The target was a pyruvate:ferredoxin oxidoreductase core domain-containing protein from Bacteroidota, possibly just one domain of it.

Target sequence: MRYEEIGCEDADYLLVAFGSSARICQKAMEVARGEGLKLGLLRPITLWPFPTKAISDRADKVKGILSVELNAGQMVEDVRLAVNGRVKVEHFGRLGGIVFTPDEIIAAVKEKLM

Starting minibinder sequence: SWIRFYLLRNLYRIPFILRNLPRGLNPKIVSRVLSRSLSRLRRYRRYIRRYISRRIIRRVIRLIRIYIRRYRRYRRIRRILRRILRVLISV

All structures and effects on binding described here were computed by a structure prediction model, so they are plausible estimates and not measurements.

## Mutant 1: R13Q, F16V and I29P

In the binder's first helix, R13 formed a salt bridge with target D78, hydrogen-bonded to the backbone of target Q74 and lay against target E77 and L81. Binder F16 also touched L81, while I29, in the second helix, met target R80, L81 and N84. With all three replaced, predicted affinity was far lower than for the starting design.

The model could not place the mutant reliably. Lost charge, lost hydrophobic bulk and a helix-disrupting proline were all possible causes.

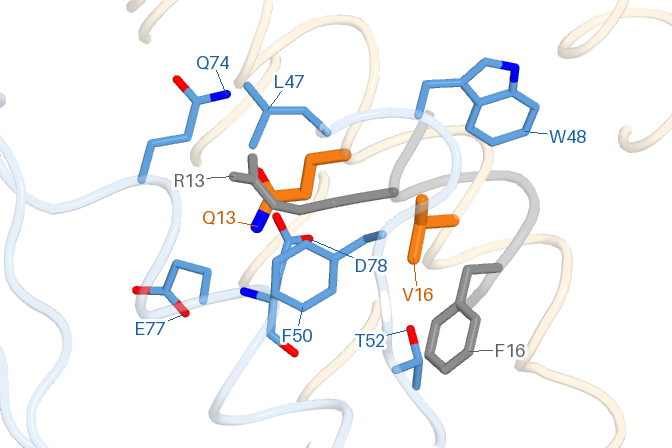
R13Q and F16V are shown near target residues including W48, T52, Q74 and D78, with old side chains in gray, new ones in orange and the target's residues in blue. In every panel, a dashed line is a polar contact in that particular model; a bond that most other predictions lack is treated as absent in the text.

## Mutant 2: R13H

Here R13 alone was replaced, exchanging the arginine that reached target Q74, E77, D78 and L81 for histidine. The mutant scored far below the starting design.

No dependable binding arrangement emerged. Histidine is shorter and mostly uncharged at neutral pH, so it probably could not hold both the D78 carboxylate and the Q74 backbone.

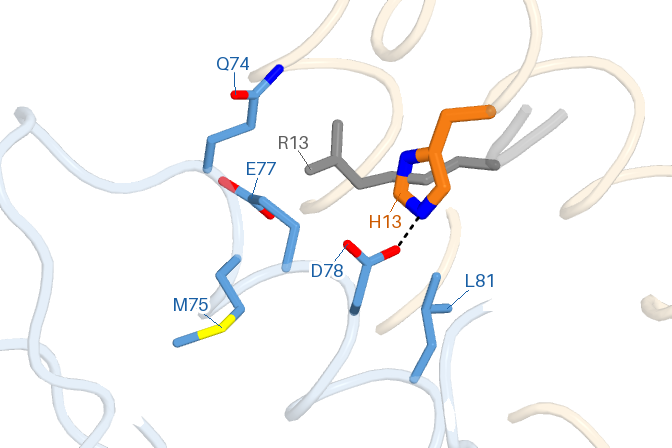
R13H is shown with target Q74, M75, E77, D78 and L81.

## Mutant 3: I17D

Binder I17, one helical turn beyond R13, rested against target L81. With aspartate in its place, the design was predicted to bind much worse.

Its position on the target became uncertain. Burying a carboxylate against leucine means stripping away water without offering a polar partner, which likely explained the penalty.

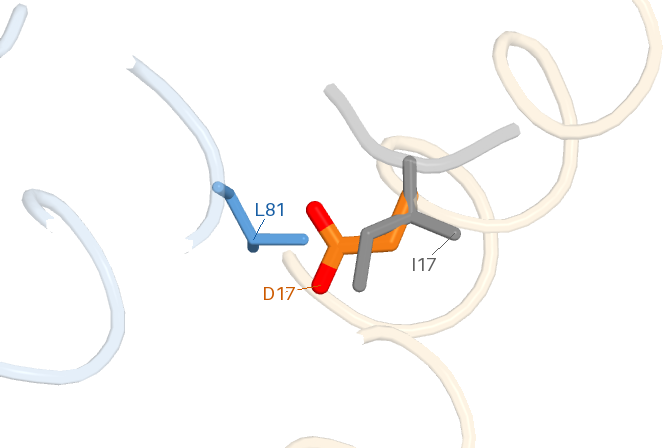
I17D is shown beside target L81.

## Mutant 4: G24S

G24, in the loop between the binder's first two helices, made a backbone hydrogen bond to target N84. The serine mutant was inferior to the starting design by the score.

The hydrogen bond survived, so the contacts did not explain the decline. Glycine adopts backbone angles that are costly for other residues, and the loop may have needed that freedom.

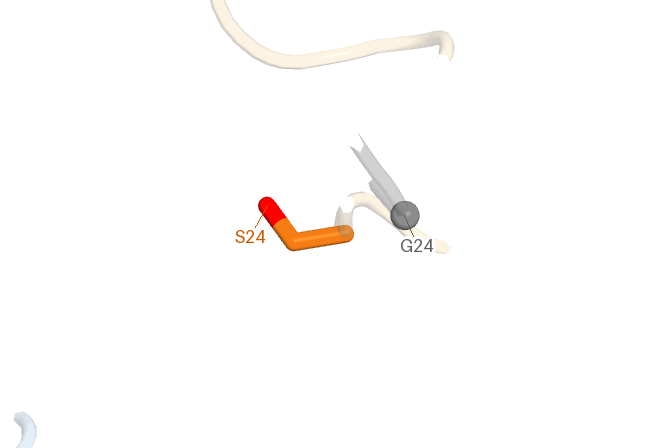
G24S is shown with no target residue close enough to be drawn.

## Mutant 5: R73K

Binder R73, a loop residue with no steady target contact, was replaced by lysine. Predicted affinity was higher, and this mutant became the current lead.

K73 also stayed off the target. Elsewhere, binder F5 gained contact with target L47, binder L25 met target L81, and binder R40 added a hydrogen bond to target Q74. The benefit was presumably indirect, although its route was unclear.

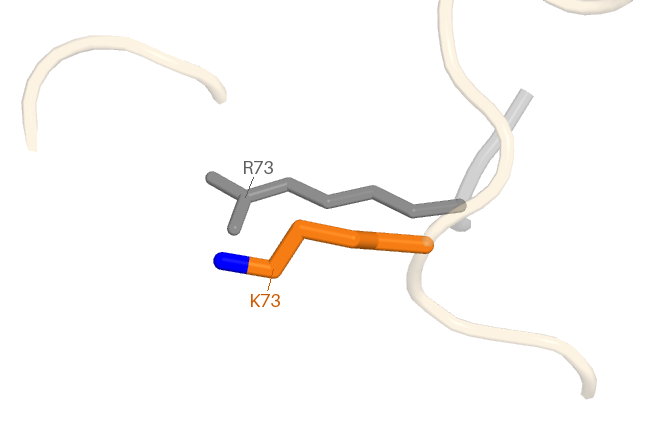
R73K is shown with no target residue near enough to appear.

## Mutant 6: R13L

In the current lead, R13 bonded to target D78 and the Q74 backbone and touched L81. Replacing it with leucine gave a mutant that scored far below that lead.

L13 lay against target E77 and L81 but made neither polar bond. Contacts shifted elsewhere too: binder R9 gained a hydrogen bond to the target L47 backbone, while binder N10 lost its bond to Q74. Hydrophobic contact apparently could not substitute for arginine's polar tip.

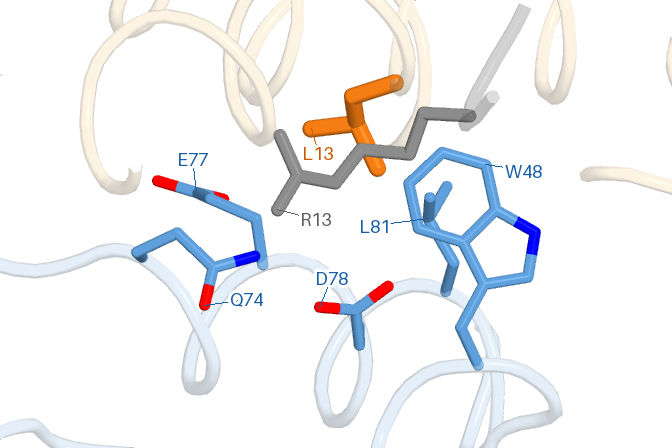
R13L is shown with target W48, Q74, E77, D78 and L81.

## Mutant 7: F16S and V33Q

Binder F16 covered target T52 and L81, and V33, in the second helix, touched target E77 and L81. With serine and glutamine at these positions, predicted affinity was much lower.

The model found no convincing placement. Both replacements put polar groups beside L81, plausibly weakening a hydrophobic cluster, but their separate effects were unknown.

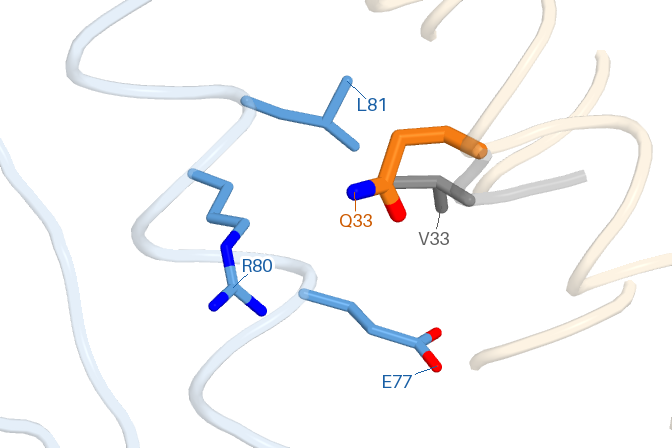
V33Q is shown with target E77, R80 and L81.

## Mutant 8: V33Y and R40Q

V33, against target E77 and L81, became tyrosine. Two turns along the same helix, R40, which hydrogen-bonded to target Q74 and the G73 backbone, became glutamine. The pair was far inferior to the current lead by the score.

Y33 kept valine's contacts and added a hydrogen bond to target D78, but Q40 made no lasting contact. Binder R13 lost its bond to the Q74 backbone, and F16 left T52 and L81. The bulky ring may have displaced its neighbors, or the loss of R40 may have loosened the interface.

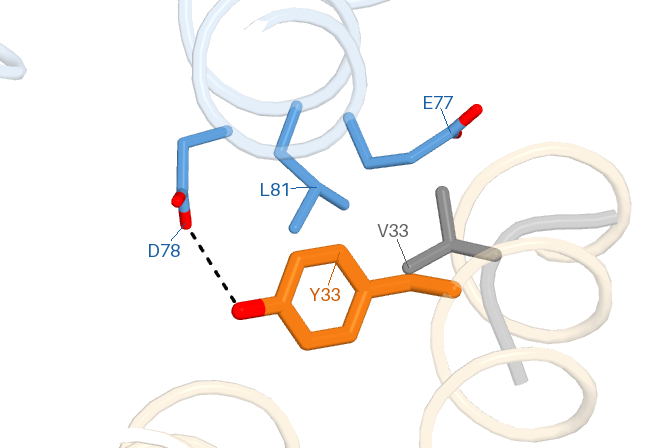
V33Y is shown with target E77, D78 and L81.

## Mutant 9: R13A and F16V

These replacements shortened R13, the partner of target Q74, D78 and L81, and F16, which lay on target T52 and L81. The mutant was predicted to bind far worse.

No reliable complex was obtained. Alanine could make none of arginine's side-chain bonds, consistent with the earlier results at position 13, so the added effect of F16V could not be judged.

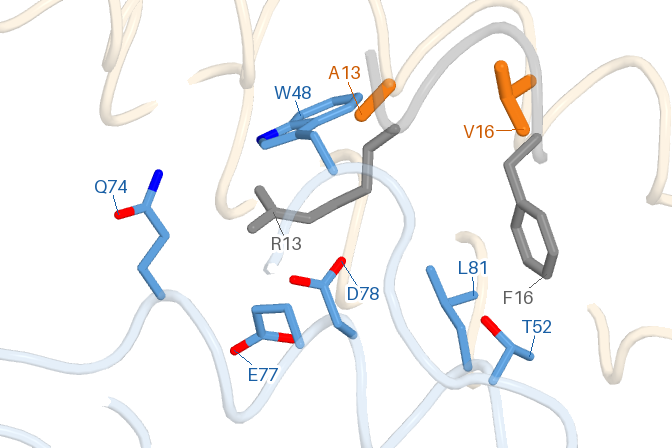
R13A and F16V are shown with target W48, T52, Q74, E77, D78 and L81.

## Mutant 10: F5M and V30A

F5, early in the binder's first helix, touched target L47, whereas V30, in the second, had no steady target contact. With methionine and alanine in their places, the design scored above the current lead and succeeded it, carrying R73K forward.

Neither new residue touched the target consistently, and binder R9, N10 and R40 each lost a contact with target Q74. The contacts therefore did not account for the gain. Alanine favors helices more than valine does and might have steadied the fold, but neither replacement was tested alone.

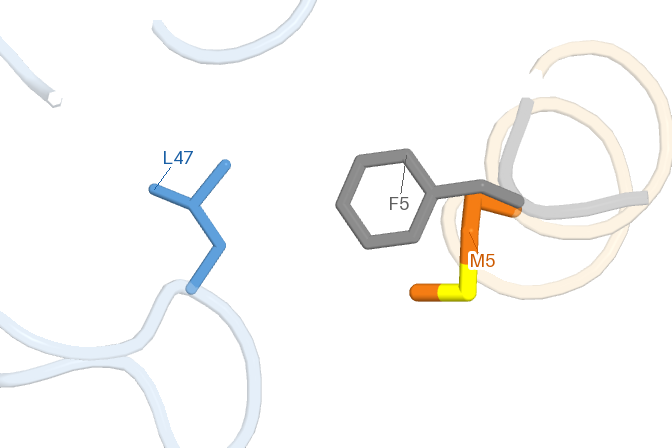
F5M is shown beside target L47.

## Mutant 11: R9Q and R59Y

Binder R9 formed a second salt bridge with target D78, while R59, in the third helix, had no regular partner on the target. After both were replaced, predicted affinity was about the same, and the current lead was retained.

Q9 only grazed target L47, W48 and Q74, and Y59 stayed clear of the interface. Binder N10 regained its hydrogen bond to Q74, which may have helped offset the missing salt bridge.

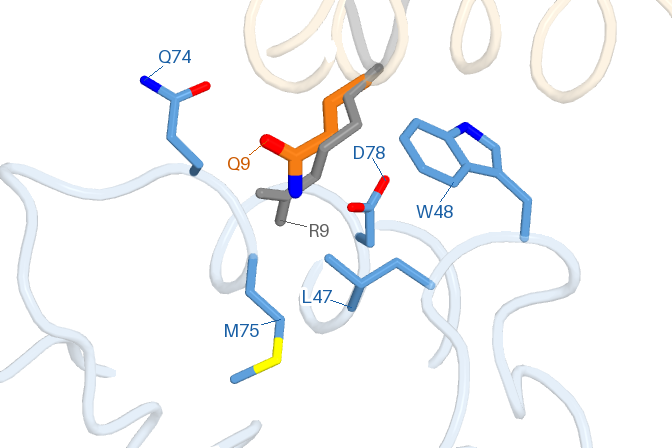
R9Q is shown with target L47, W48, Q74, M75 and D78.

## Mutant 12: R13Y

Tyrosine replaced R13, which in the current lead bonded to target D78 and the Q74 backbone and lay along E77, D78 and L81. This mutant was predicted to bind worse.

Y13 touched the same residues and hydrogen-bonded to both the Q74 backbone and D78, although binder F16 lost contact with target T52. Its reach and hydroxyl group may explain why the penalty was milder than with histidine or leucine, while its lack of charge probably left it short of arginine.

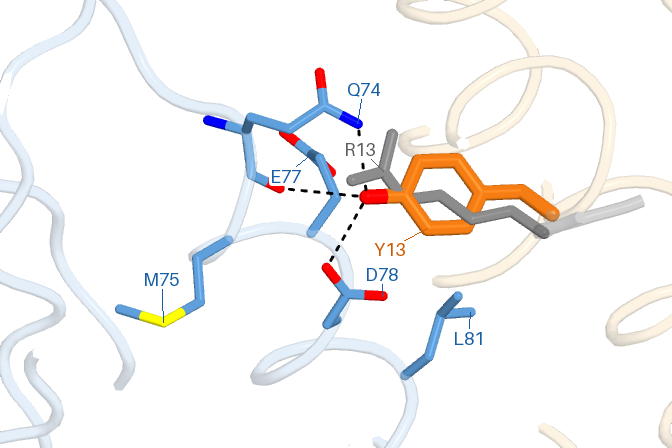
R13Y is shown with target Q74, M75, E77, D78 and L81.

## Mutant 13: R13V, F16L and R36V

R13 bridged to target D78, and F16 touched target T52 and L81. R36, in the binder's second helix, formed a salt bridge with target E77, close to the positive charge of target R80. Replacing all three with aliphatic residues gave a much lower predicted affinity.

The model could not settle on a binding position. Removing salt bridges to both acidic residues was a likely cause, although the change at position 13 might have sufficed.

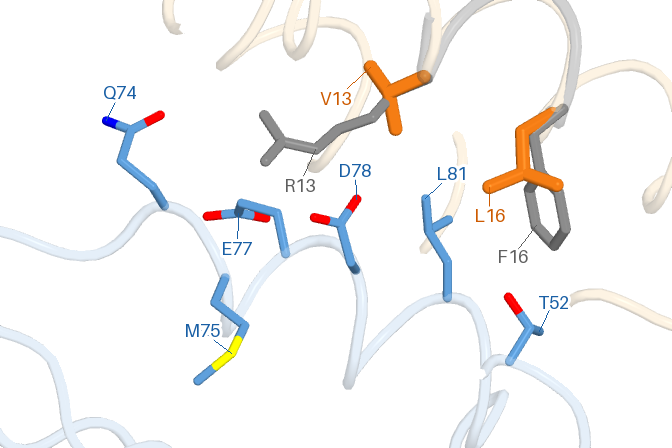
R13V and F16L, laid onto the earlier design's pose, are shown with target T52, Q74, M75, E77, D78 and L81.

## Mutant 14: R9Q

R9, the second arginine paired with target D78, was now replaced on its own. The mutant scored level with the current lead, which stayed in place.

Q9 settled against target W48, as did binder M5 and L8, and binder N10 bonded to target Q74. Unlike the salt bridge from R13, this one appeared dispensable, perhaps because the new contacts compensated.

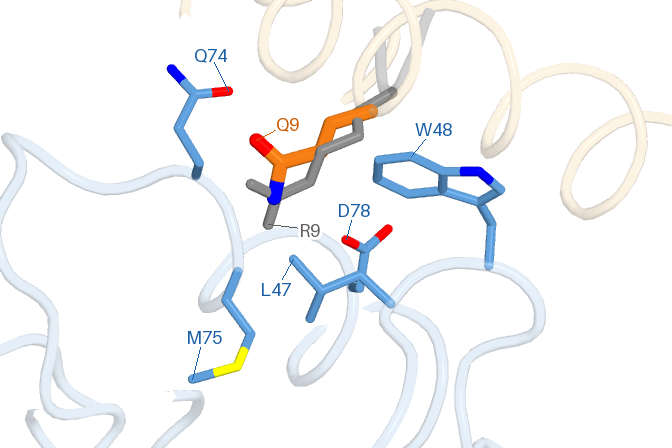
R9Q is shown with target L47, W48, Q74, M75 and D78.

## Mutant 15: Y6S, R9Q and R32E

In the first helix, binder Y6 rested on target Q74 and R9 paired with target D78. In the second, R32 lay against target R80, bringing two positive charges together. The triple mutant was superior by the score and became the current lead, retaining R73K, F5M and V30A.

S6 hydrogen-bonded to Q74, as did binder N10, while Q9 and binder L8 met target W48, with Q9 also touching L47. E32 made no steady contact, so any benefit from it probably came from relieving repulsion. Since R9Q alone had been neutral, the gain likely involved Y6S, R32E or the combination.

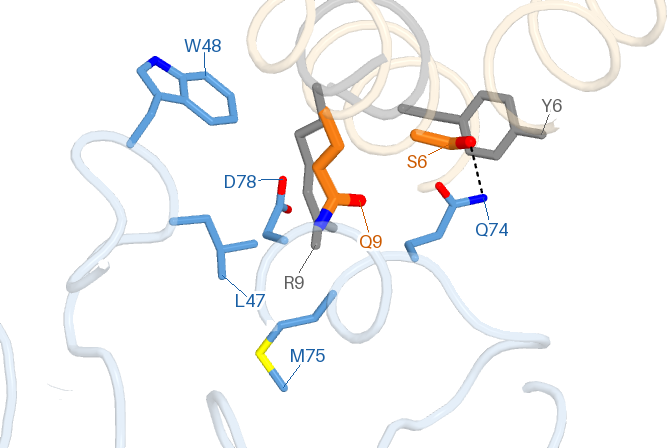
R9Q and Y6S are shown with target L47, W48, Q74, M75 and D78.

## Mutant 16: Y12H

Y12, in the binder's first helix, lay against target W48. With histidine there, predicted affinity was essentially unchanged, and the current lead kept its tyrosine.

H12 preserved the W48 contact, although binder Q9 no longer touched target L47. Either aromatic ring seemed adequate beside the tryptophan.

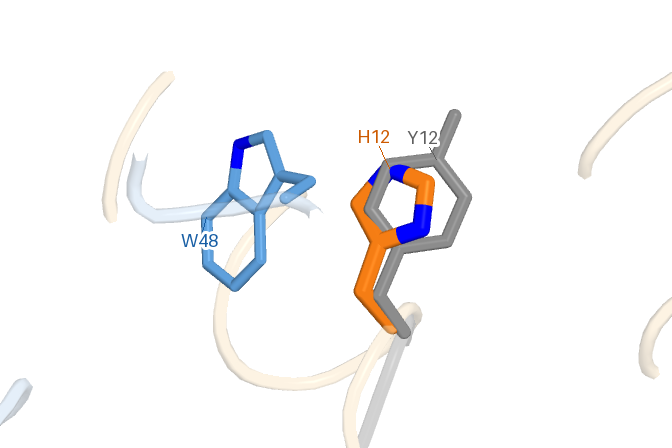
Y12H is shown beside target W48.

## Mutant 17: L25K and R40Q

Binder L25 reached from its loop to target L81. R40 hydrogen-bonded to the target G73 backbone, touched Q74 and formed a salt bridge with E77. The double mutant scored far below the current lead.

It had no trustworthy placement on the target. A charge beside L81 and the loss of R40's bonds could each have contributed. Both mutants containing R40Q fared poorly, but each carried a second replacement.

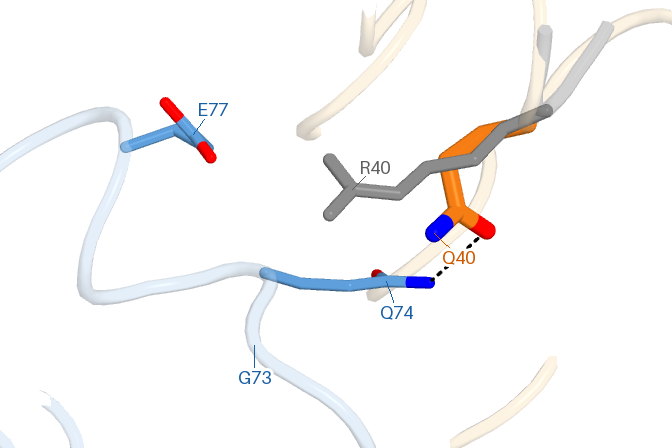
R40Q is shown with target G73, Q74 and E77.

## The final design

Mutant 15 was the best overall, carrying F5M, Y6S, R9Q, V30A, R32E and R73K. It was predicted to bind far better than the starting design, and its interface was modelled with confidence.

Final sequence: SWIRMSLLQNLYRIPFILRNLPRGLNPKIASEVLSRSLSRLRRYRRYIRRYISRRIIRRVIRLIRIYIRRYRKYRRIRRILRRILRVLISV

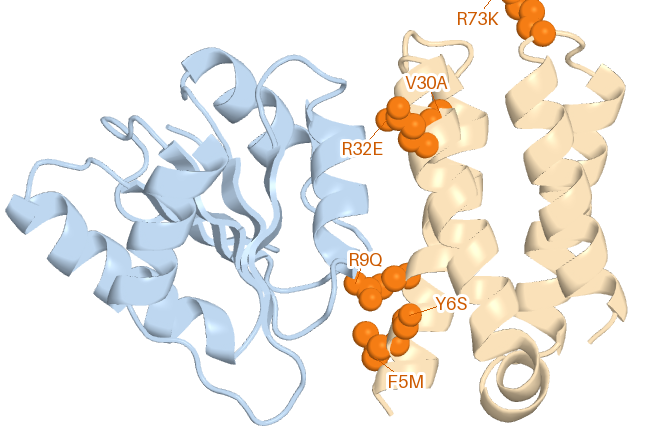
The final complex is shown with the target in pale blue, the binder in pale orange and the side chains that differ from the start as orange spheres.

Above all, the predictions favored arginine at binder position 13, bonded to target D78 and the Q74 backbone. They also favored hydrophobic side chains around target L81, supplied by binder F16, I17, L25 and V33, although only I17 was tested alone. Binder R36 and R40 paired with target E77 and were best retained, on evidence from combined replacements. Near target N84, glycine was preferred to serine at binder position 24.

The first helix was more accommodating toward its start: the best design offered target Q74 hydrogen bonds from S6 and N10, and target W48 accepted glutamine at binder position 9 and either tyrosine or histidine at 12. The predictions argued against uncharged substitutes for R13, against polar or charged groups beside L81 and, more tentatively, against a positive charge at binder position 32 facing target R80.